The target was an antibiotic biosynthesis monooxygenase from Alphaproteobacteria; the sequence used may be a single domain of it.

Target sequence: MRAIVAYLTAKTGMEDKFKEAMTAQAKRCLANEPGCLQFDVVQDPKDPTRFVMLEVYTDDAAIKAHTDSQHFKDFRAVSAELLADRKVEVFHMVSDGKTKRS

The site combined a β-strand surface with neighbouring helices. Strand residues included R2, I4, A6, L8, E55, R86, V88 and H92, and helical residues included I63, H66, T67, D68, F72, K73 and R76. It therefore offered a greasy centre ringed by charged and polar groups, with arginines and a lysine prominent at the edge. The structures and the changes in binding described here were all computed with a structure prediction model; none was measured in the laboratory.

The binder was a 75-residue helical minibinder.

Starting binder sequence: SNLTEEESRDELLRIAIQLQQFGAENEEELRELFREARRAAPSPEMYREMFAQLTNLSPEERALYERVFEEVLNE

In silico complex, binder last:
Amino acid sequence: MRAIVAYLTAKTGMEDKFKEAMTAQAKRCLANEPGCLQFDVVQDPKDPTRFVMLEVYTDDAAIKAHTDSQHFKDFRAVSAELLADRKVEVFHMVSDGKTKRS
Amino acid sequence: SNLTEEESRDELLRIAIQLQQFGAENEEELRELFREARRAAPSPEMYREMFAQLTNLSPEERALYERVFEEVLNE
Repeated sequence: MRAIVAYLTAKTGMEDKFKEAMTAQAKRCLANEPGCLQFDVVQDPKDPTRFVMLEVYTDDAAIKAHTDSQHFKDFRAVSAELLADRKVEVFHMVSDGKTKRS
Repeated sequence: SNLTEEESRDELLRIAIQLQQFGAENEEELRELFREARRAAPSPEMYREMFAQLTNLSPEERALYERVFEEVLNE
């Protein structure tokens, strides 16, 4: 199991457009990718341009299925116009805490 | 480099994910990402394997990425 943390900075003035696009993409990933176990989008309350994506995948093959998907390719084209900066980190899952959200 | 084999694979995976998911803002940033990958790879073959994972690129991106990939390989 792999965790991905993506640190994304929207262009000034594009924050709401990026939030909408990223929220829709998170839903598509969870709905269409059996190996995408978690895809949360969070925003810094003190700087609305700053977002973090919290993603969990079953394995590296699931990550590849994610990046090979048509819905991801379409999102990549849209996000390129909305982002000022992007950084990705990859982690091993040490503990699976399971969500308790309803 | 002083990376373990596992650290090398993880760093190459990180770079492949970043390139595949978000690309680079410009050619200079793209080149630096490929240089990071080349430094992280213990061999030219592992560097090529990372690039081979980039299968969902537009024709324009593929042409640019291939050129920069080769230029970094030959540095």

In the starting model, helix 1 of the binder supplied most of the interface. I17 sat against target residues I4, I63 and V88, while F22 reached A6, L8, M53, L83, R86 and V88. The side chain of Q18 hydrogen-bonded to the backbone of R86 and V88, and Q21 to H66. Nearer the start of the helix, E6 and D10 hydrogen-bonded to H92, and D10 also formed a salt bridge with R2. Farther along the chain, N56 bonded to the backbone of T67, D68 and S69, T55 to D68, and E61 and Y65 engaged R76. This design was the first baseline.

One candidate carried the substitution Q21D in helix 1. It came out far ahead in the prediction and became the new baseline. Q21 had hydrogen-bonded to target H66 and rested against F72. D21 kept both contacts and added packing against H66, although it also lay near the like-charged E55. A plausible reason for the gain is that a negative charge suits H66, which can carry a positive one, well enough to outweigh the proximity of E55.

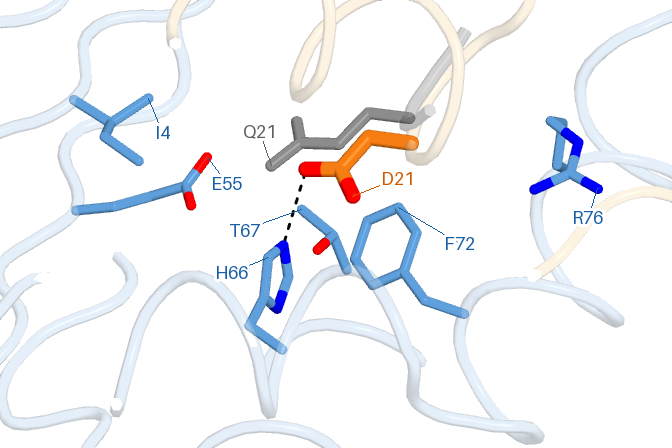
Close-up of Q21D, with the old side chain in gray, the new one in orange and target residues I4, E55, H66, T67, F72 and R76 in blue. In every panel, a dashed line is a polar contact in that particular model; the discussion ignores those that don't recur across predictions.

The next candidate combined L13F/Q18G/L19Y, all in helix 1. The modelled interface deteriorated greatly, and the baseline was retained. Before the change, L13 lay against target I63, Q18 hydrogen-bonded to the backbone of R86 and V88, and L19 made only slight contact with R76. The variant was not placed reliably on the target, so its new contacts could not be read. Glycine has no side chain with which to replace the Q18 hydrogen bonds, which may have contributed, but the three effects could not be separated.

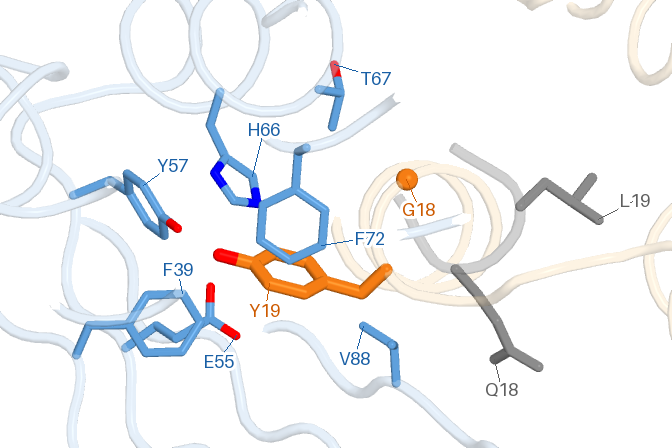
Close-up of L19Y and Q18G, laid onto the earlier design's pose, with target residues F39, E55, Y57, H66, T67, F72 and V88.

L19E/E29W/N56Q changed helix 1, helix 2 and the loop before helix 4 together. Computed binding went down sharply, and the baseline stayed in place. In it, N56 had hydrogen-bonded to the backbone of target T67, D68 and S69 and touched D68 and K73; L19 was marginal, and E29 sat near the like-charged D85. Here too the variant lacked a dependable modelled position. Glutamine keeps the amide of asparagine on a longer chain, which may fit the loop site less well, but the result cannot be assigned to any one of the substitutions.

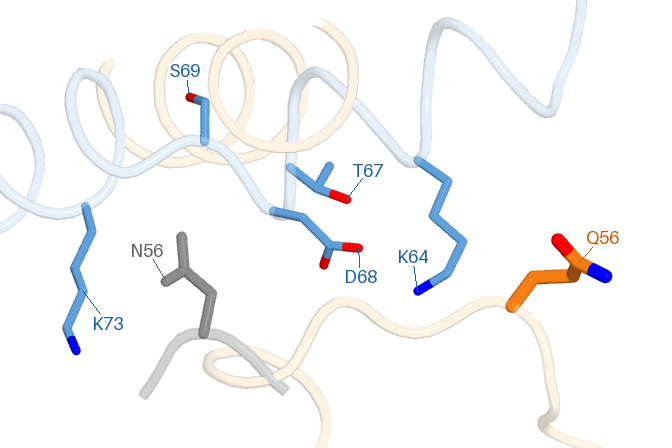
Close-up of N56Q, laid onto the earlier design's pose, with target residues K64, T67, D68, S69 and K73.

N56K tested the same loop position alone. This substitution was predicted to impair binding severely, and it was not carried forward. K56 still lay against target D68 and K73, but the hydrogen bonds to the backbone of T67, D68 and S69 were gone, as was the one from the backbone of N56 to R76. New hydrogen bonds to R76 from the L19 backbone and from Y65 did not rescue the prediction. The likely problem is a long, positively charged side chain beside K73 in place of a compact polar one.

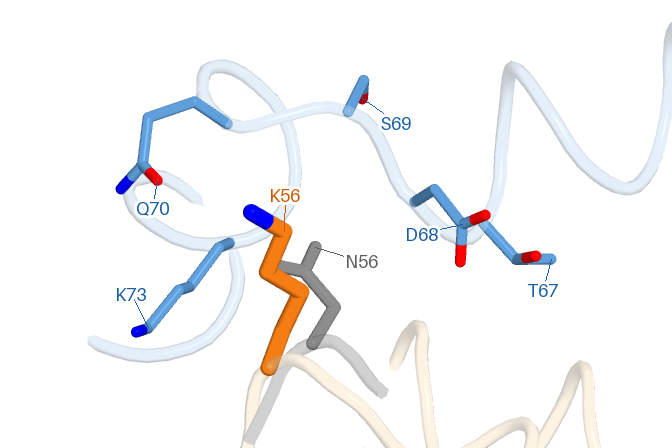
Close-up of N56K, with target residues T67, D68, S69, Q70 and K73.

In F22I, the aromatic residue near the end of helix 1 was replaced by a branched aliphatic one. The substitution was predicted to be very harmful, leaving the baseline as it was. F22 had filled a pocket formed by target A6, L8, F72, F75, R86 and V88. With isoleucine the model gave no trustworthy placement, so the replacement contacts are unknown. Isoleucine is smaller and has no ring, and it probably filled this broad pocket poorly.

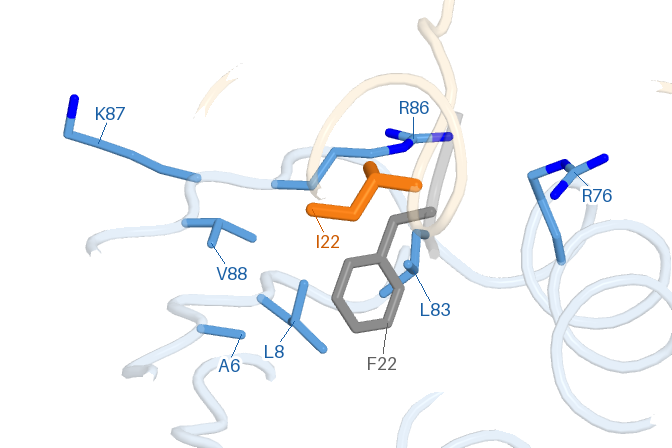
Close-up of F22I, laid onto the earlier design's pose, with target residues A6, L8, R76, L83, R86, K87 and V88.

E6L altered the early part of helix 1. It was predicted to be essentially harmless but brought no gain, so the baseline did not change. E6 had hydrogen-bonded to target H92, whereas L6 made no lasting contact with the target. That the prediction barely moved suggests that this polar contact at the margin contributed little.

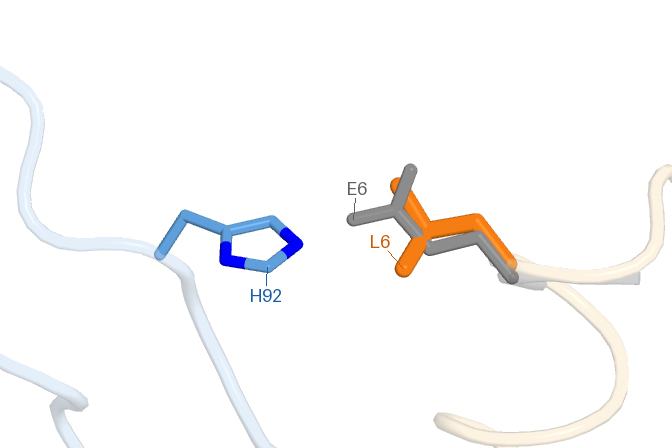
Close-up of E6L, with target residue H92.

D21Q/A24P/T55S restored the original glutamine at position 21 while also changing two loop residues. This candidate came out far behind in the prediction and was set aside. Q21 retained the hydrogen bond to target H66 and the contact with F72, but the packing against H66 was lost. S55 kept the hydrogen bond to D68, and P24, like A24, only grazed R86. Elsewhere, Q18 lost its hydrogen bond to the backbone of V88. Since the single change Q21D had been favored earlier, losing the acid probably accounts for part of the drop; the shares of A24P and T55S remain unknown.

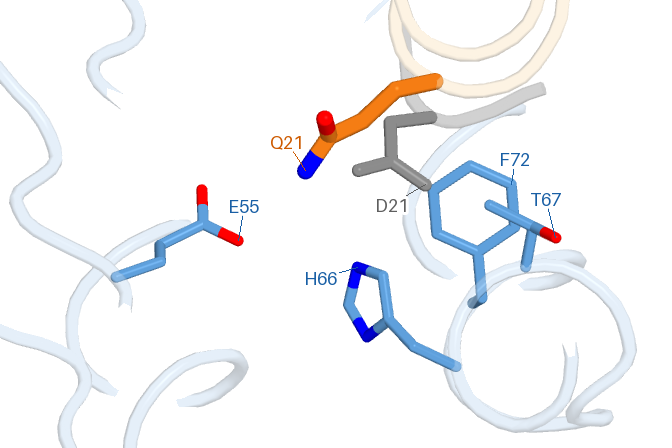
Close-up of D21Q, with target residues E55, H66, T67 and F72.

I17L exchanged one aliphatic residue for another of equal size at the centre of helix 1. Even so, the modelled interface deteriorated greatly, and I17 was kept. L17 still touched target I4, I63 and V88 but lost T67. Around it, Q18 no longer packed against V88, and Q20 lost its hydrogen bond to the backbone of T67. Because the two side chains are equally greasy, the difference in shape is the likeliest cause, with isoleucine's branching close to the backbone fitting this spot better.

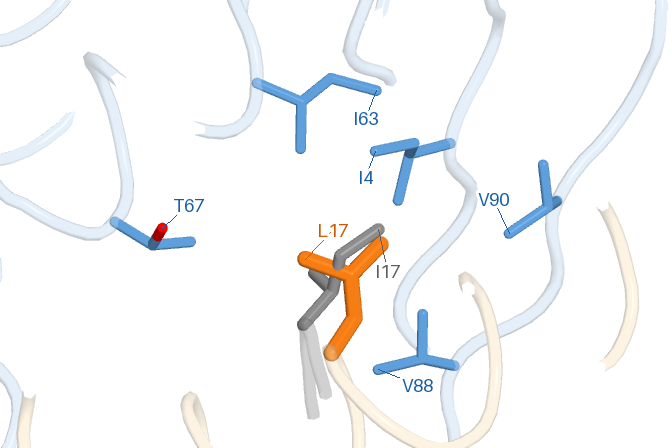
Close-up of I17L, with target residues I4, I63, T67, V88 and V90.

E29L removed a negative charge from helix 2. Computed binding went down, by a plain rather than a drastic margin, and the baseline held. E29 had sat near target D85, a pairing that looks unfavorable, yet L29 found no stable partner of its own. I17 also lost its contacts with I4 and T67, and Q18 its contact with V88. Relief of the like-charge pairing was evidently not enough; a greasy side chain without a greasy partner may simply have gained nothing here.

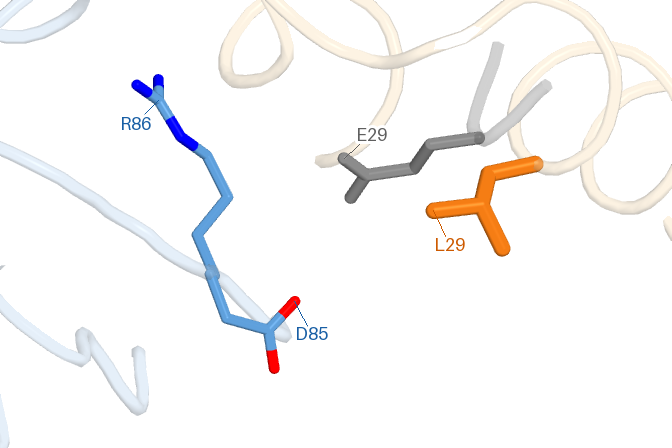
Close-up of E29L, with target residues D85 and R86.

Q18V/D21E/N56G changed three contacting positions at once. The combination was predicted to impair binding severely, and none of it was adopted. V18 kept contact with target R86 and V88 but could not make the side-chain hydrogen bonds to their backbone. E21 still reached F72 and lay near E55, but lost the hydrogen bond to H66. G56 lost the hydrogen bonds of N56 and made only faint contact with K73 and R76. A new salt bridge between E29 and R86 did not compensate. Loss of polar side-chain contacts is a reasonable explanation for the trio, though not for any member of it in particular.

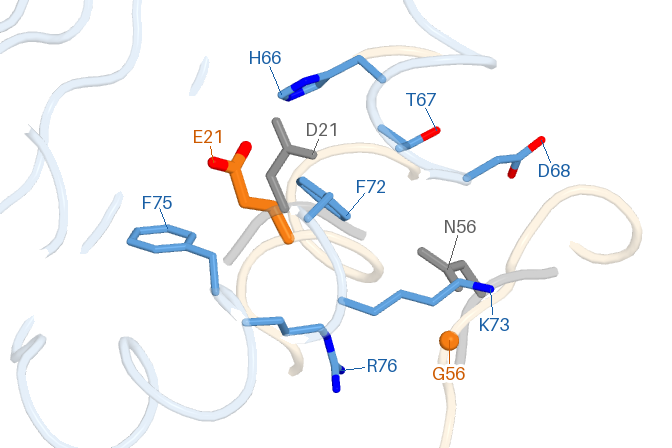
Close-up of D21E and N56G, with target residues H66, T67, D68, F72, K73, F75 and R76.

F22Y kept an aromatic ring at position 22 and added a hydroxyl group. It was predicted to improve binding, by a clear margin, and Y22 entered the baseline. The listed contacts were unchanged: Y22, like F22, lay against target A6, L8, F72, F75, R86 and V88, and its backbone still hydrogen-bonded to R86. Keeping the ring fits with the pocket remaining filled, but the contacts do not show where the extra gain came from.

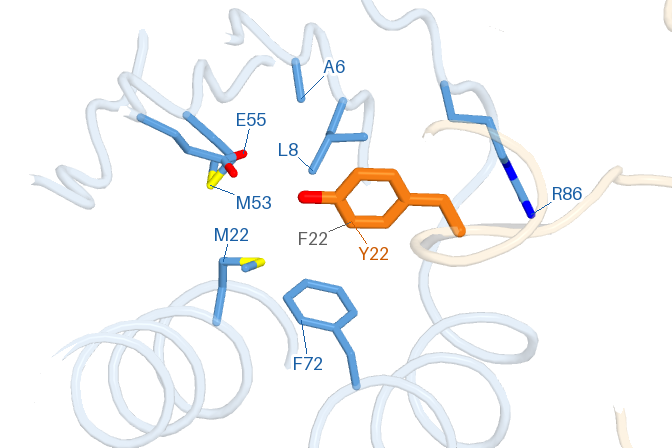
Close-up of F22Y, with target residues A6, L8, M22, M53, E55, F72 and R86.

E25A/L57E/P59D combined one loop change after helix 1 with two changes at and just before the start of helix 4. The candidate came out far ahead in the prediction, and all three substitutions were carried forward. E25 had been close to the like-charged target residue D85; A25 made only light contact with A84 and R86. E57 remained at the fringe near R76, and position 59 had no steady contact before or after. The L19 backbone and Y65 gained hydrogen bonds to R76, while T55 lost its bond to D68. Less repulsion near D85 may have helped, but no variant separated the three.

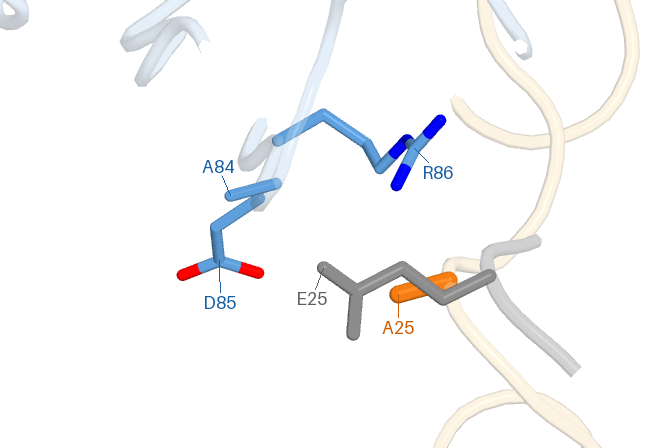
Close-up of E25A, with target residues A84, D85 and R86.

E29Y returned to helix 2, this time with a large aromatic residue. It was predicted to be very harmful, so E29 remained. Y29 only brushed target R86, and the closeness of E29 to D85 disappeared. D21 gained contacts with R86, but I17 lost T67 and Q18 lost its packing against R86. As with leucine, a bulkier and less polar side chain found no substantial partner here, which may be why glutamate was preferred despite its acidic neighbour.

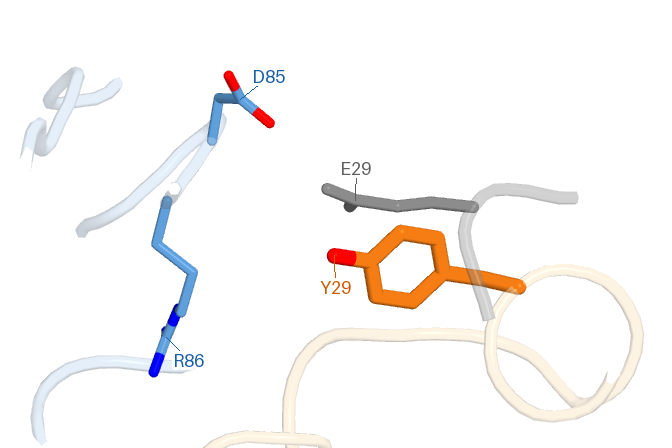
Close-up of E29Y, with target residues D85 and R86.

A24Y placed an aromatic residue in the loop after helix 1. The prediction was almost level with the baseline, which was therefore kept. Y24 made glancing contact with target R76 and R86, where A24 had touched only R86. Y22 gained contacts with F75 and L83, while the Q20 backbone lost its hydrogen bond to R76. These mixed, minor shifts are consistent with so small an effect.

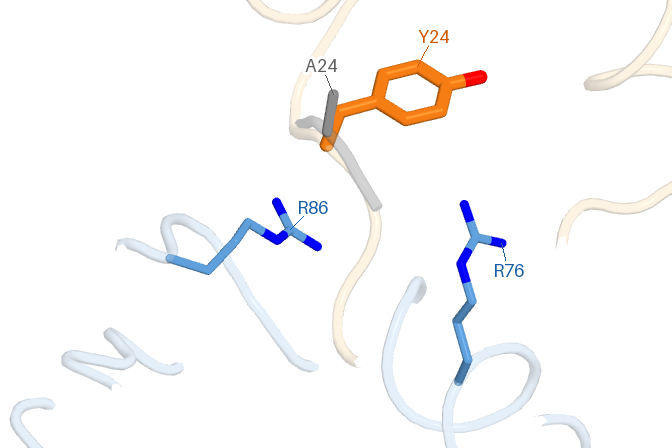
Close-up of A24Y, with target residues R76 and R86.

A24Q put a polar side chain at the same loop position. Here the modelled interface deteriorated greatly, and A24 was retained. Q24 touched target R86 as lightly as alanine had, and the Q20 backbone again lost its hydrogen bond to R76. That loss also occurred with A24Y, which was nearly neutral, so it cannot account for the drop; the contacts leave this result unexplained.

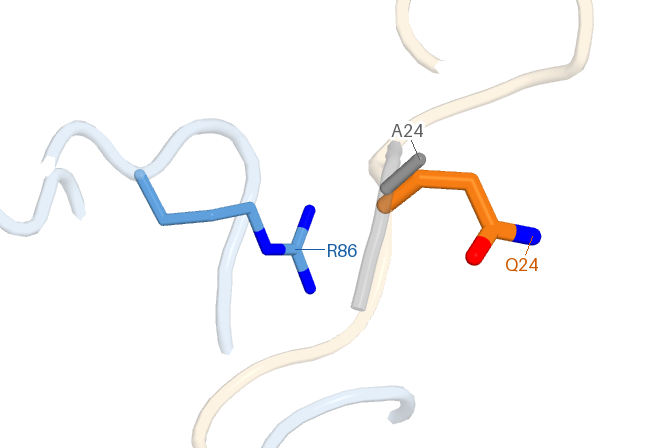
Close-up of A24Q, with target residue R86.

I17K introduced a positive charge at the centre of helix 1. Computed binding went down sharply, and the substitution was rejected. K17 formed a salt bridge with target E55 and touched I4, Y57, I63 and T67, but it lost V88. N56 also lost its hydrogen bond to the backbone of T67 and its contact with K73. The new salt bridge did not offset the change, probably because a charged side chain is poorly suited to the greasy surroundings of I4 and I63.

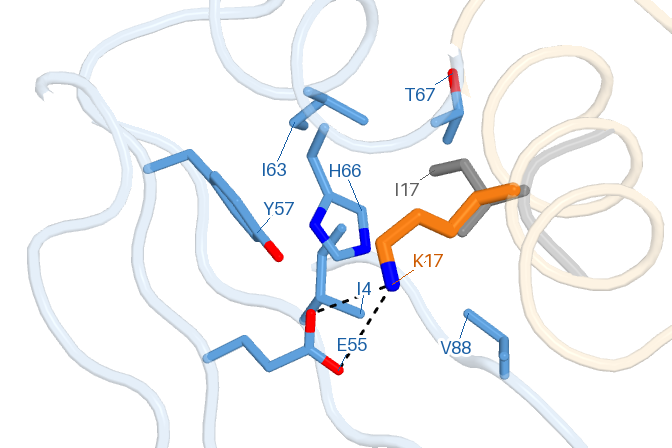
Close-up of I17K, with target residues I4, E55, Y57, I63, H66, T67 and V88.

The best design overall was thus the baseline established with E25A/L57E/P59D, which also carried Q21D and F22Y. It was predicted to be a large improvement on the starting design, and its modelled interface was confident.

Final binder sequence: SNLTEEESRDELLRIAIQLQDYGAANEEELRELFREARRAAPSPEMYREMFAQLTNESDEERALYERVFEEVLNE

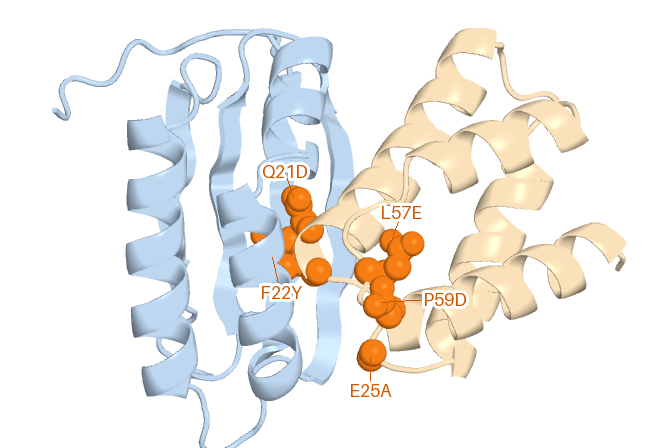
The whole final complex, with the target in pale blue, the binder in pale orange and the side chains that differ from the start as orange spheres.

Taken together, the predictions favored a binder whose first helix carries most of the interface. Position 17 called for isoleucine against target I4, I63, T67 and V88; neither leucine nor lysine was tolerated. Position 22 called for an aromatic side chain in the pocket around A6, L8, F72, R86 and V88, with tyrosine ahead of phenylalanine and isoleucine far behind. At position 21, aspartate beside H66 was favored over glutamine, while glutamate was tried only in a losing combination. Q18, which bonds to the backbone of R86 and V88, appeared worth keeping, though its replacements were never tested alone.

In the loop before helix 4, the predictions favored a compact polar asparagine at position 56 and spoke clearly against lysine; glutamine and glycine failed only in company. E61 and Y65, both contacting R76, were never varied. At the edges, E6 seemed dispensable, and glutamate at position 29 was preferred over leucine and tyrosine. Position 24 accepted alanine or tyrosine but not glutamine. Alanine at 25 and acids at 57 and 59 were favored only as a set. What the predictions counselled against was charge in the greasy centre, loss of the ring at position 22, and trading well-placed polar contacts for bulk.